Editing a nanobody against a Pedobacter VRR-NUC domain-containing protein

The starting design was a 126-residue nanobody (VHH) that had no well-defined way of sitting on its target, a VRR-NUC domain-containing protein from an unclassified Pedobacter. All structures and binding effects described here were computed, not measured, and may be mistaken.

Target sequence, possibly a single domain of the protein: MEFRDQSEVAIQSKAYVNLWNNRPDLRGRVFAINNNSQNSIKGALNKSMGVLPGVADMAFILNNGGILWIEWKTPTGSQSKQQIEWEKTITQLGHTYVIVHSEQEFLLVIDQYNA

Starting nanobody: QVQLVESGGGLVQAGGSLRLSCAASGRTNLNFVYGWFRQAPGKEREIVGAISFLSGTTYYADSVRGRVTISRDYAQNTVYLQMNSLKPEDTAVYYCAAGKYYGGGKYIDPEDYAYWGQGTQVTVSS

Here is the predicted structure of the unmutated complex.
């Protein structure tokens, strides 16, 4: 089963709603990426449409024209093998990837990379 | 790519205190772990402690536990090593190192760090 940890999803959802409500200047610049795939009929369709399970959970469009790739984990969670490999790939290409474990970390990351 | 510059070293009397700084620049990442290492003459480089820049979680070697504190400043992109109750055996070149780690490593091995500063000398006189 390839579903995301539901604690992870809940933390991300609460953080995103908070960001949306408190930072209207960032609306449209921070968004989730569908990276969930399954061995179901829906999973096969997602794969055929280019959904990739190792990709970061969110993107942040930066002031300088770049993109910050953001991965969510619970406080005790770690990356999957697919996530590690994807991170290596994009980092080698010069892109920036960060992992956050809480709403507090997420907001700090947003503030630091928006500067 | 990533440059680390240590400062704050010098001569101090035993029992004294010193704060070292490590300013990071270039393509840094908030997920970096910063390590403080030291190397005394004729000795191998050894970990003093480490900090996860984003979370603030710290690790301290047993030889310095209770005498050092590692902290960071997001705005300055800087890590600090506060050393108290200094002893002559703390005399060494102190290095800042940075690396990106995944999973639950302890960050104690120098080989796990991709970027290194040039070091700052700390001399503790008796």
């Amino acid at each position: 089963m390839e579903f995301r940890d539901q604690s992870e999803v809940a933390i991300q959802s609460k953080a995103y709603v908070n960001l949306w409500n408190n930072r209207p200047d960032l609306r449209g610049r921070v968004f989730a990426i569908n990276n969930n795939s399954q061995n179901s009929i829906k999973g096969a369709l997602n794969k055929s449409m280019g959904v990739l399970p190792g990709v970061a959970d969110m993107a942040f469009i930066l002031n300088n024209g770049g993109i910050l790739w953001i991965e969510w984990k619970t406080p005790t969670g770690s990356q999957s093998k697919q996530q590690i490999e994807w991170e290596k790939t994009i980092t080698q290409l010069g892109h920036t990837y960060v992992i956050v474990h809480s709403e507090q970390e997420f907001l700090l990351v947003i503030d630091q990379y928006n500067a | 790519q990533v440059q680390l510059v240590e400062s704050g070293g010098g001569l101090v009397q035993a029992g004294g205190s010193l704060r070292l700084s490590c300013a990071a620049s270039g393509r840094t990442n908030l997920n970096f772990v910063y390590g403080w290492f030291r190397q005394a003459p004729g000795k191998e480089r050894e970990i003093v402690g480490a900090i996860s820049f984003l979370s603030g979680t710290t690790y301290y070697a047993d030889s310095v536990r209770g005498r050092v504190t590692i902290s960071r400043d997001y705005a300055q992109n800087t890590v600090y090593l506060q050393m108290n109750s200094l002893k002559p055996e703390d005399t060494a070149v102190y290095y800042c190192a940075a690396g990106k780690y995944y999973g639950g490593g302890k960050y104690i091995d120098p080989e796990d760090y991709a970027y290194w500063g040039q070091g700052t000398q700390v001399t503790v006189s008796s």

Residues are numbered sequentially along each chain, without an antibody numbering scheme. Every edit was in the binder, and each variant was built on and compared with the working design, meaning the best one up to that point.

1. The first variant combined K100H and P110E in CDR3, trading a flexible, positive lysine for an imidazole ring and a rigid proline for an acid. With the starting pose undefined, neither old residue had an identifiable partner. With the working design as the baseline, the pair lowered predicted affinity. The variant could not be placed reliably either, so no contact explained the loss, and it was set aside.

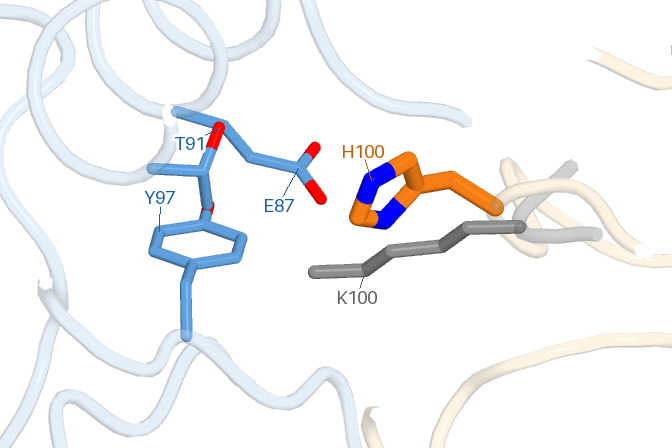
Close-up of K100H with target E87, T91 and Y97, showing the old side chain in gray, the new one in orange and target residues in blue. Only one of the repeated predictions is pictured each time, with dashes for its possible hydrogen bonds; some don't hold up in repeat predictions, and the text doesn't count them.

2. Next came L30Y in CDR1, L54H in CDR2 and Y102N in CDR3. Two leucines became more polar rings and a tyrosine became a small amide, all at positions with no established contacts. With these edits, the modelled hold on the target loosened. The orientation stayed uncertain, and the loss could not be assigned to any one of them. None was kept.

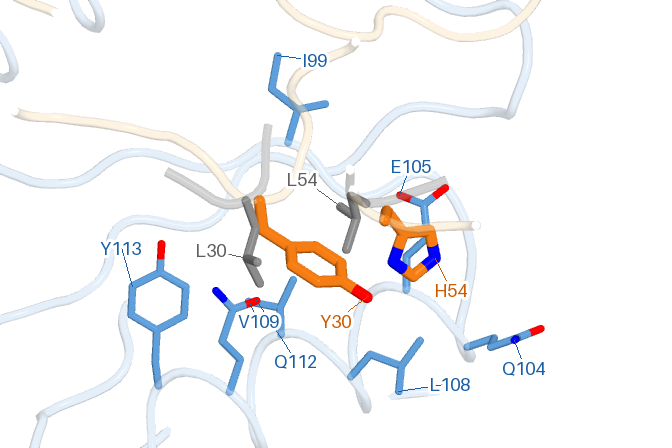
L30Y and L54H, drawn with target I99, Q104, E105, L108, V109, Q112 and Y113.

3. K100H was then made alone, removing a positive charge from CDR3 that had no known partner. The computed verdict was reduced binding, again without a dependable pose. In this background the histidine was therefore unfavorable even without P110E, and the lysine stayed.

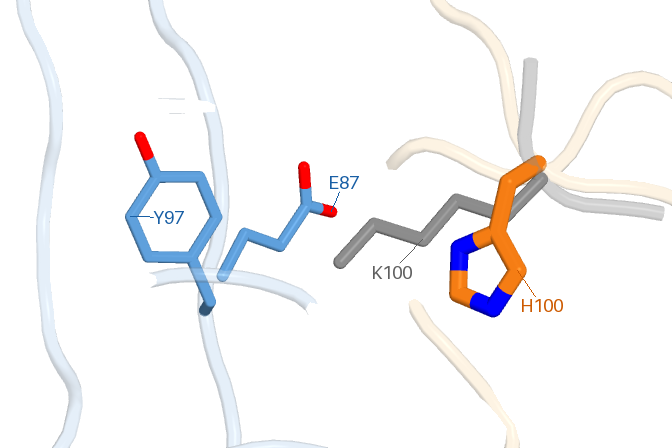
K100H, drawn with target E87 and Y97.

4. N31F in CDR1 and S55A in CDR2 replaced two small hydrogen-bonding side chains, neither with a defined contact, by nonpolar ones. In terms of predicted binding, this was a step backward from the working design. The added hydrophobic surface did not settle the nanobody on any site, and both edits were dropped.

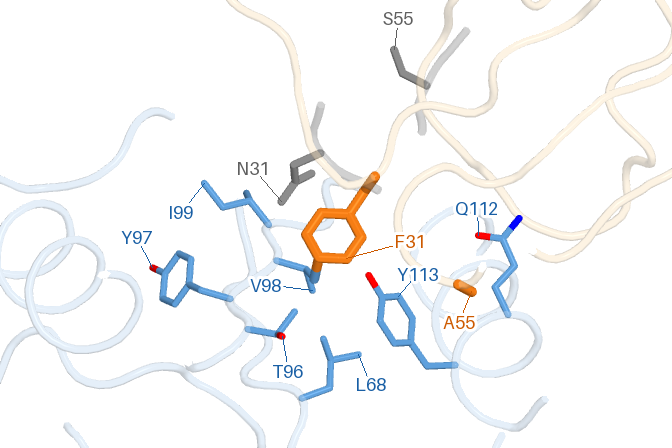
N31F and S55A, shown with target L68, T96, Y97, V98, I99, Q112 and Y113.

5. R27H and L30G both fell in CDR1, whose position against the target was still unknown. One shortened a basic side chain, and the other removed a hydrophobic side chain and freed the backbone. It seemed from the prediction that this variant bound less strongly than the working design. No trustworthy interface emerged to say why, and the original loop was retained.

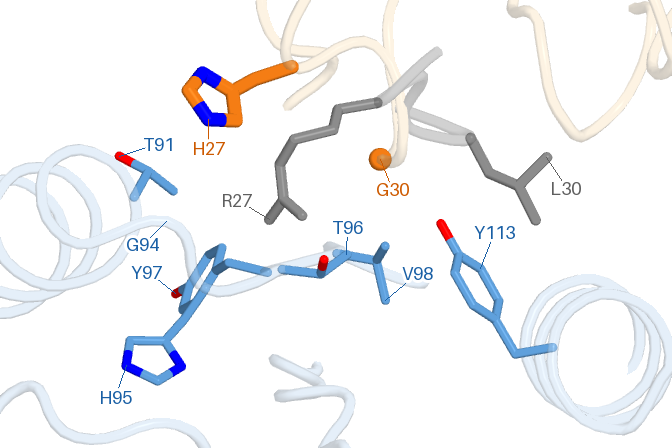
R27H and L30G, shown with target T91, G94, H95, T96, Y97, V98 and Y113.

6. Here V33I was examined, which lengthened by one carbon a branched CDR1 side chain with no assigned partner. Predicted binding was diminished by it. The placement remained unresolved, leaving the cost of this conservative edit unexplained, and the valine was kept.

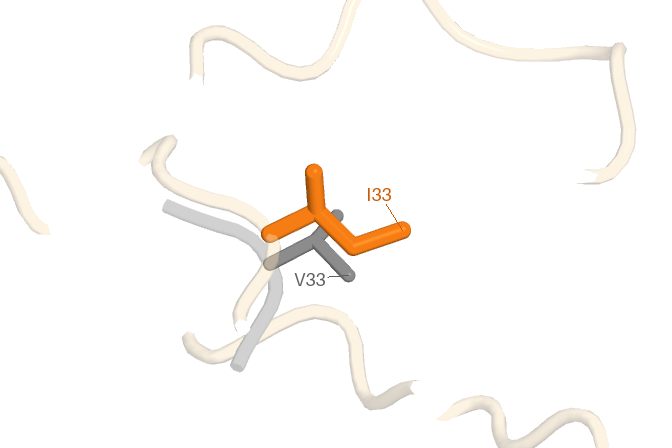
Close-up of V33I, with no target residue near enough to be drawn.

7. L30W, N31P and Y102E put a bulky indole and a backbone-restricting proline side by side in CDR1, and an acid in CDR3. What the old residues touched could not be established. Measured against the working design in the computation, the three together lowered affinity. They produced no convincing pose, their effects could not be separated, and all were discarded.

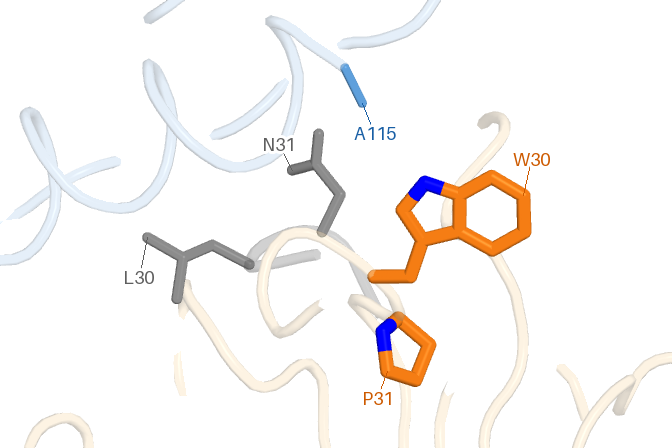
L30W and N31P with target A115, the old binder laid onto the new pose.

8. N29S exchanged a CDR1 amide, likewise without a defined contact, for a shorter hydroxyl side chain. With this edit, the binder's predicted hold loosened. There was still no reliable interface to interpret, and the starting sequence remained the working design.

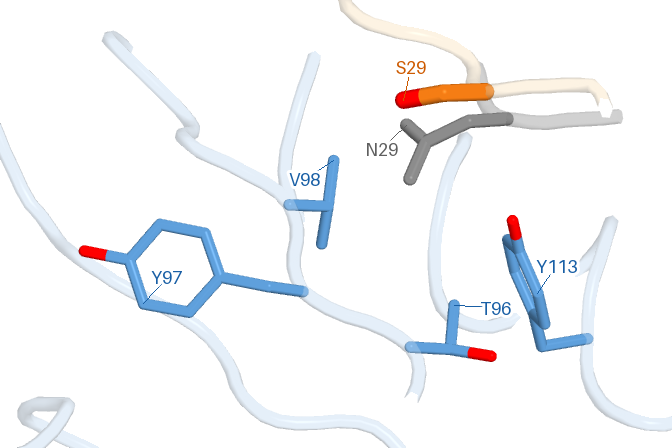
N29S, drawn with target T96, Y97, V98 and Y113.

9. S52R replaced a short CDR2 serine, which had no identifiable partner, with a long, positively charged arginine. The computed verdict was greatly improved binding, and the nanobody now took up a well-defined pose. Binder R52 formed a salt bridge with target E105, on a helix, and a hydrogen bond to the backbone of target I99, on a strand. Arginine has the reach and the hydrogen-bond donors to engage both at once, which probably fixed the binder's orientation. This variant became the working design.

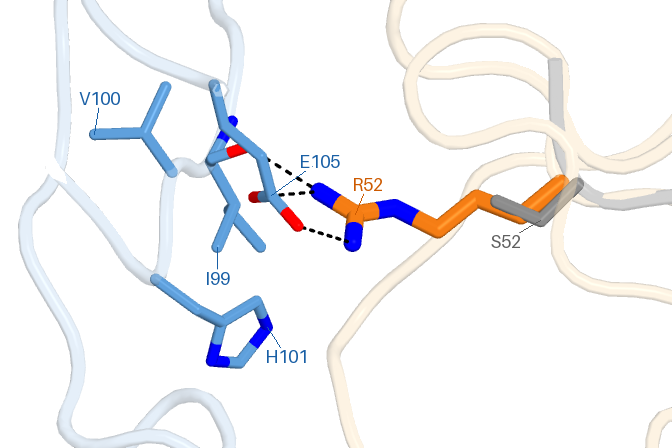
S52R, shown with target I99, V100, H101 and E105.

10. N31M changed a CDR1 asparagine that lay against target Y97 and V98 and hydrogen-bonded to the backbone of target I99. In terms of predicted binding, it was a large step backward, and the pose became uncertain again. Methionine can supply nonpolar contact, but it is longer and cannot donate a side-chain hydrogen bond. The likely reading was that this target strand needed a compact polar partner for its backbone, and that binder R52 could not hold the arrangement alone. N31 was retained.

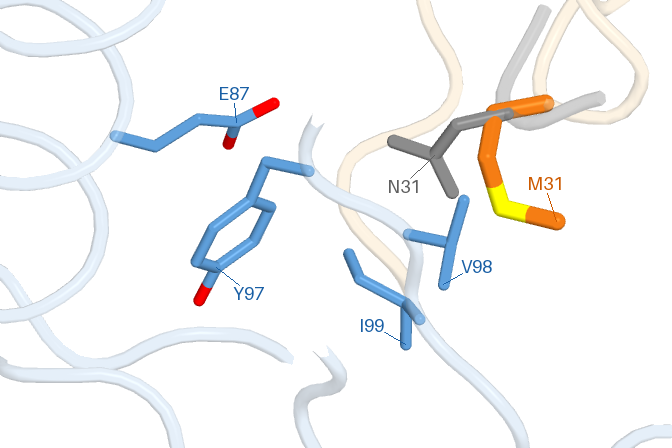
N31M, shown with target E87, Y97, V98 and I99.

11. T57K added a positive charge in CDR2, where the threonine made no persistent contact with the target. The variant was predicted to bind about as strongly as the working design. The lysine found no lasting partner either, suggesting that extra charge in this loop was of little use unless it reached a complementary group. The edit was not carried forward.

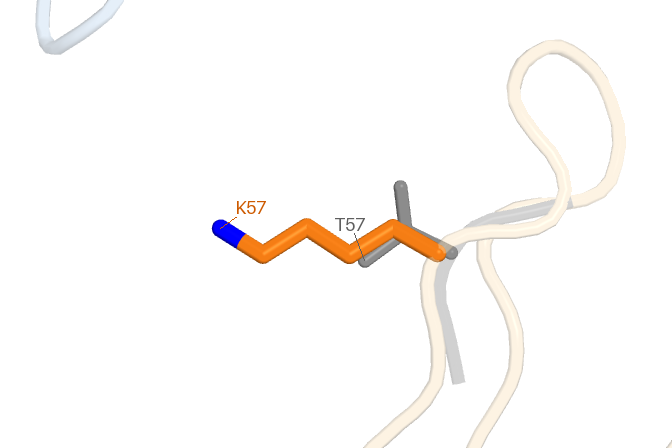
Close-up of T57K, with no target residue within drawing distance.

12. R27K was examined next. The CDR1 arginine rested against target G94, in a loop, and hydrogen-bonded to its backbone. Modelled binding was essentially unaffected by the edit, although the lysine kept no regular contact with the target. The G94 interaction therefore appeared to contribute little, at least while the position stayed positively charged. The working design kept R27.

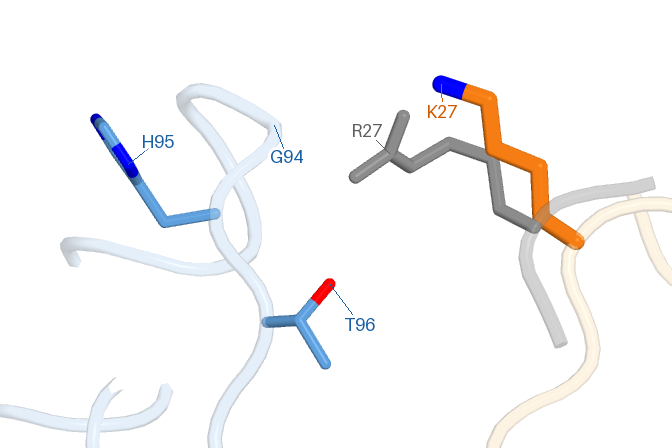
R27K, drawn with target G94, H95 and T96.

13. K100H, G103A and P110E were made together in CDR3. Beforehand, binder K100 only grazed target E87, binder G103 brushed target G77, S78 and I99, and binder P110 had no consistent contact. With the working design as the baseline, the combination raised predicted affinity, and all three edits were carried forward. Binder H100 now leaned on target T91. Binder A103 nestled against target S78, Q79 and I99, and its backbone hydrogen-bonded with Q79, including main chain to main chain. Binder E110 remained without a steady partner. Elsewhere, binder N31 gained hydrogen bonds to target E87 and the backbone of target Y97, while binder Y102 came against E87 and gave up its own backbone bond with Q79. The loop had plausibly reseated, with alanine filling space and restraining a flexible backbone. K100H and P110E had been unfavorable in variant 1, but that was before a defined pose existed, so the gain could not be credited to G103A alone.

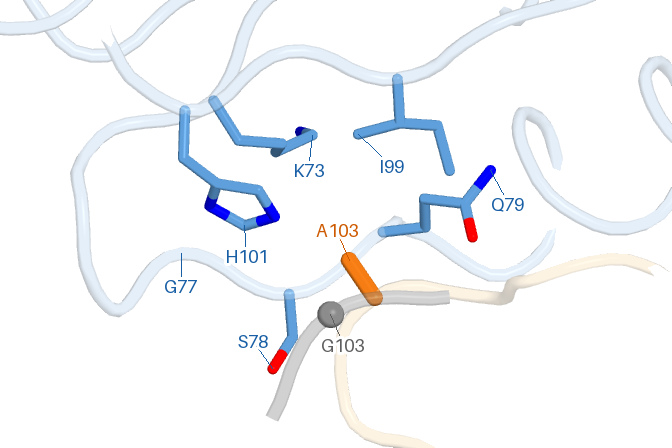
G103A, shown with target K73, G77, S78, Q79, I99 and H101.

14. N29S in CDR1 was paired with Y102I in CDR3. The asparagine had sat against target T96, and the tyrosine had spread across target I84, E87 and K88. With these edits, the modelled hold on the target tightened, and the variant became the working design. Binder S29 only skimmed target T96, Y97, V98 and Y113, while binder I102 kept just the contact with target I84. A compact aliphatic side chain may have suited that isoleucine better than a large phenol did, but the contacts did not clearly explain the gain. N29S had been tried alone only in the unsettled starting design, so neither edit was isolated in this pose.

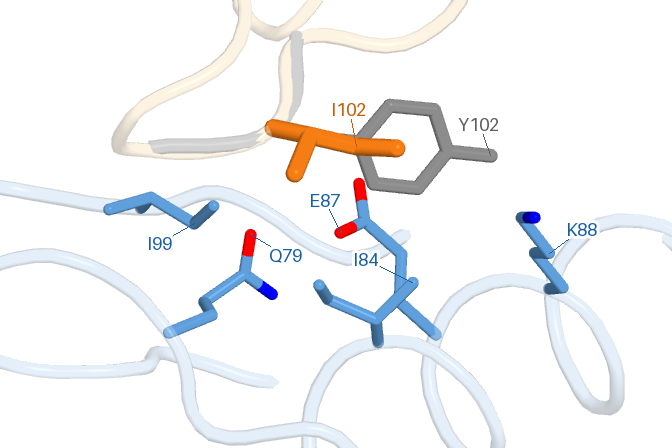
Y102I, drawn with target Q79, I84, E87, K88 and I99.

15. K106Y put an aromatic ring in place of a CDR3 lysine that had no sustained contact with the target. The computed verdict was sharply reduced binding. The tyrosine did not engage the target either, yet binder N31 lost its hydrogen bond to the backbone of target Y97, and binder Y101 no longer lay against target H101. The damage was presumably indirect, perhaps through a shift in the shape of CDR3. The lysine stayed.

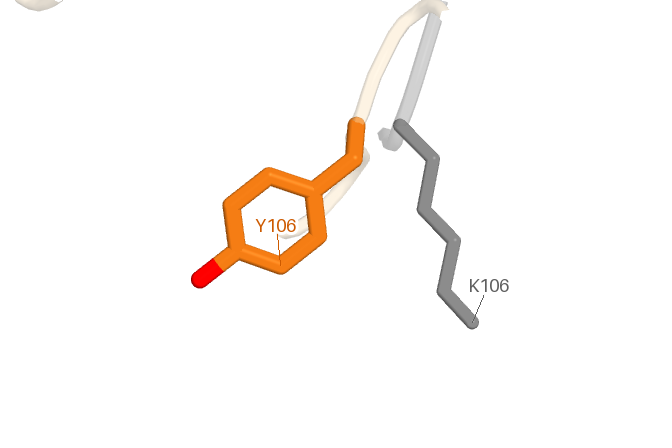
Close-up of K106Y, with no target residue close enough to appear.

The best design overall was variant 14, carrying N29S, S52R, K100H, Y102I, G103A and P110E. It was predicted to bind far better than the starting nanobody, through a confidently modelled interface.

Final nanobody: QVQLVESGGGLVQAGGSLRLSCAASGRTSLNFVYGWFRQAPGKEREIVGAIRFLSGTTYYADSVRGRVTISRDYAQNTVYLQMNSLKPEDTAVYYCAAGHYIAGGKYIDEEDYAYWGQGTQVTVSS

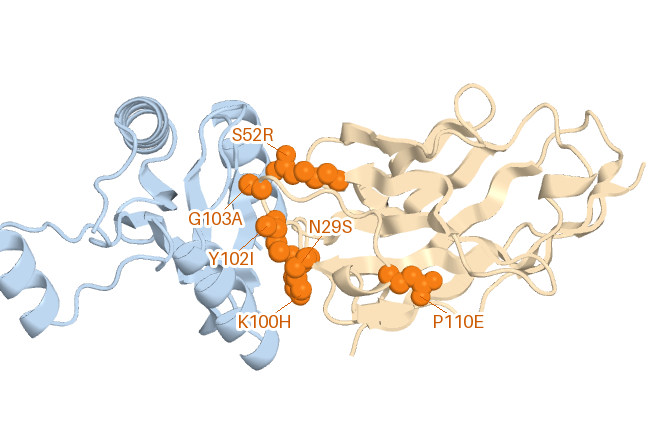
The whole final complex, with the target in pale blue, the binder in pale orange and the side chains that differ from the start as orange spheres.

The predictions favored a binder that offered hydrogen bonds to the backbone of the target strand running from Y97 to I99. The clearest preferences were an arginine at binder position 52, long enough to bridge that strand and target E105, and a compact amide at position 31, which also reached target E87. Nonpolar contacts flanked this polar core: binder L30 lay against target V109, Q112 and Y113, binder L54 against target E105, L108 and V109, and the binder's framework Y74 against target L108. None of those three was tested alone.

In CDR3, the favored combination was histidine at 100 against target T91, tyrosine at 101 against target I99 and hydrogen-bonded to target H101, an aliphatic residue at 102 against target I84, and a small residue at 103 whose backbone could pair with target Q79. The evidence supported these as a group. Binder positions 27 and 57 accepted lysine with no predicted gain. The predictions argued against replacing binder N31 with a hydrophobic side chain, and against a tyrosine in place of binder K106, a position that mattered even without a steady contact of its own.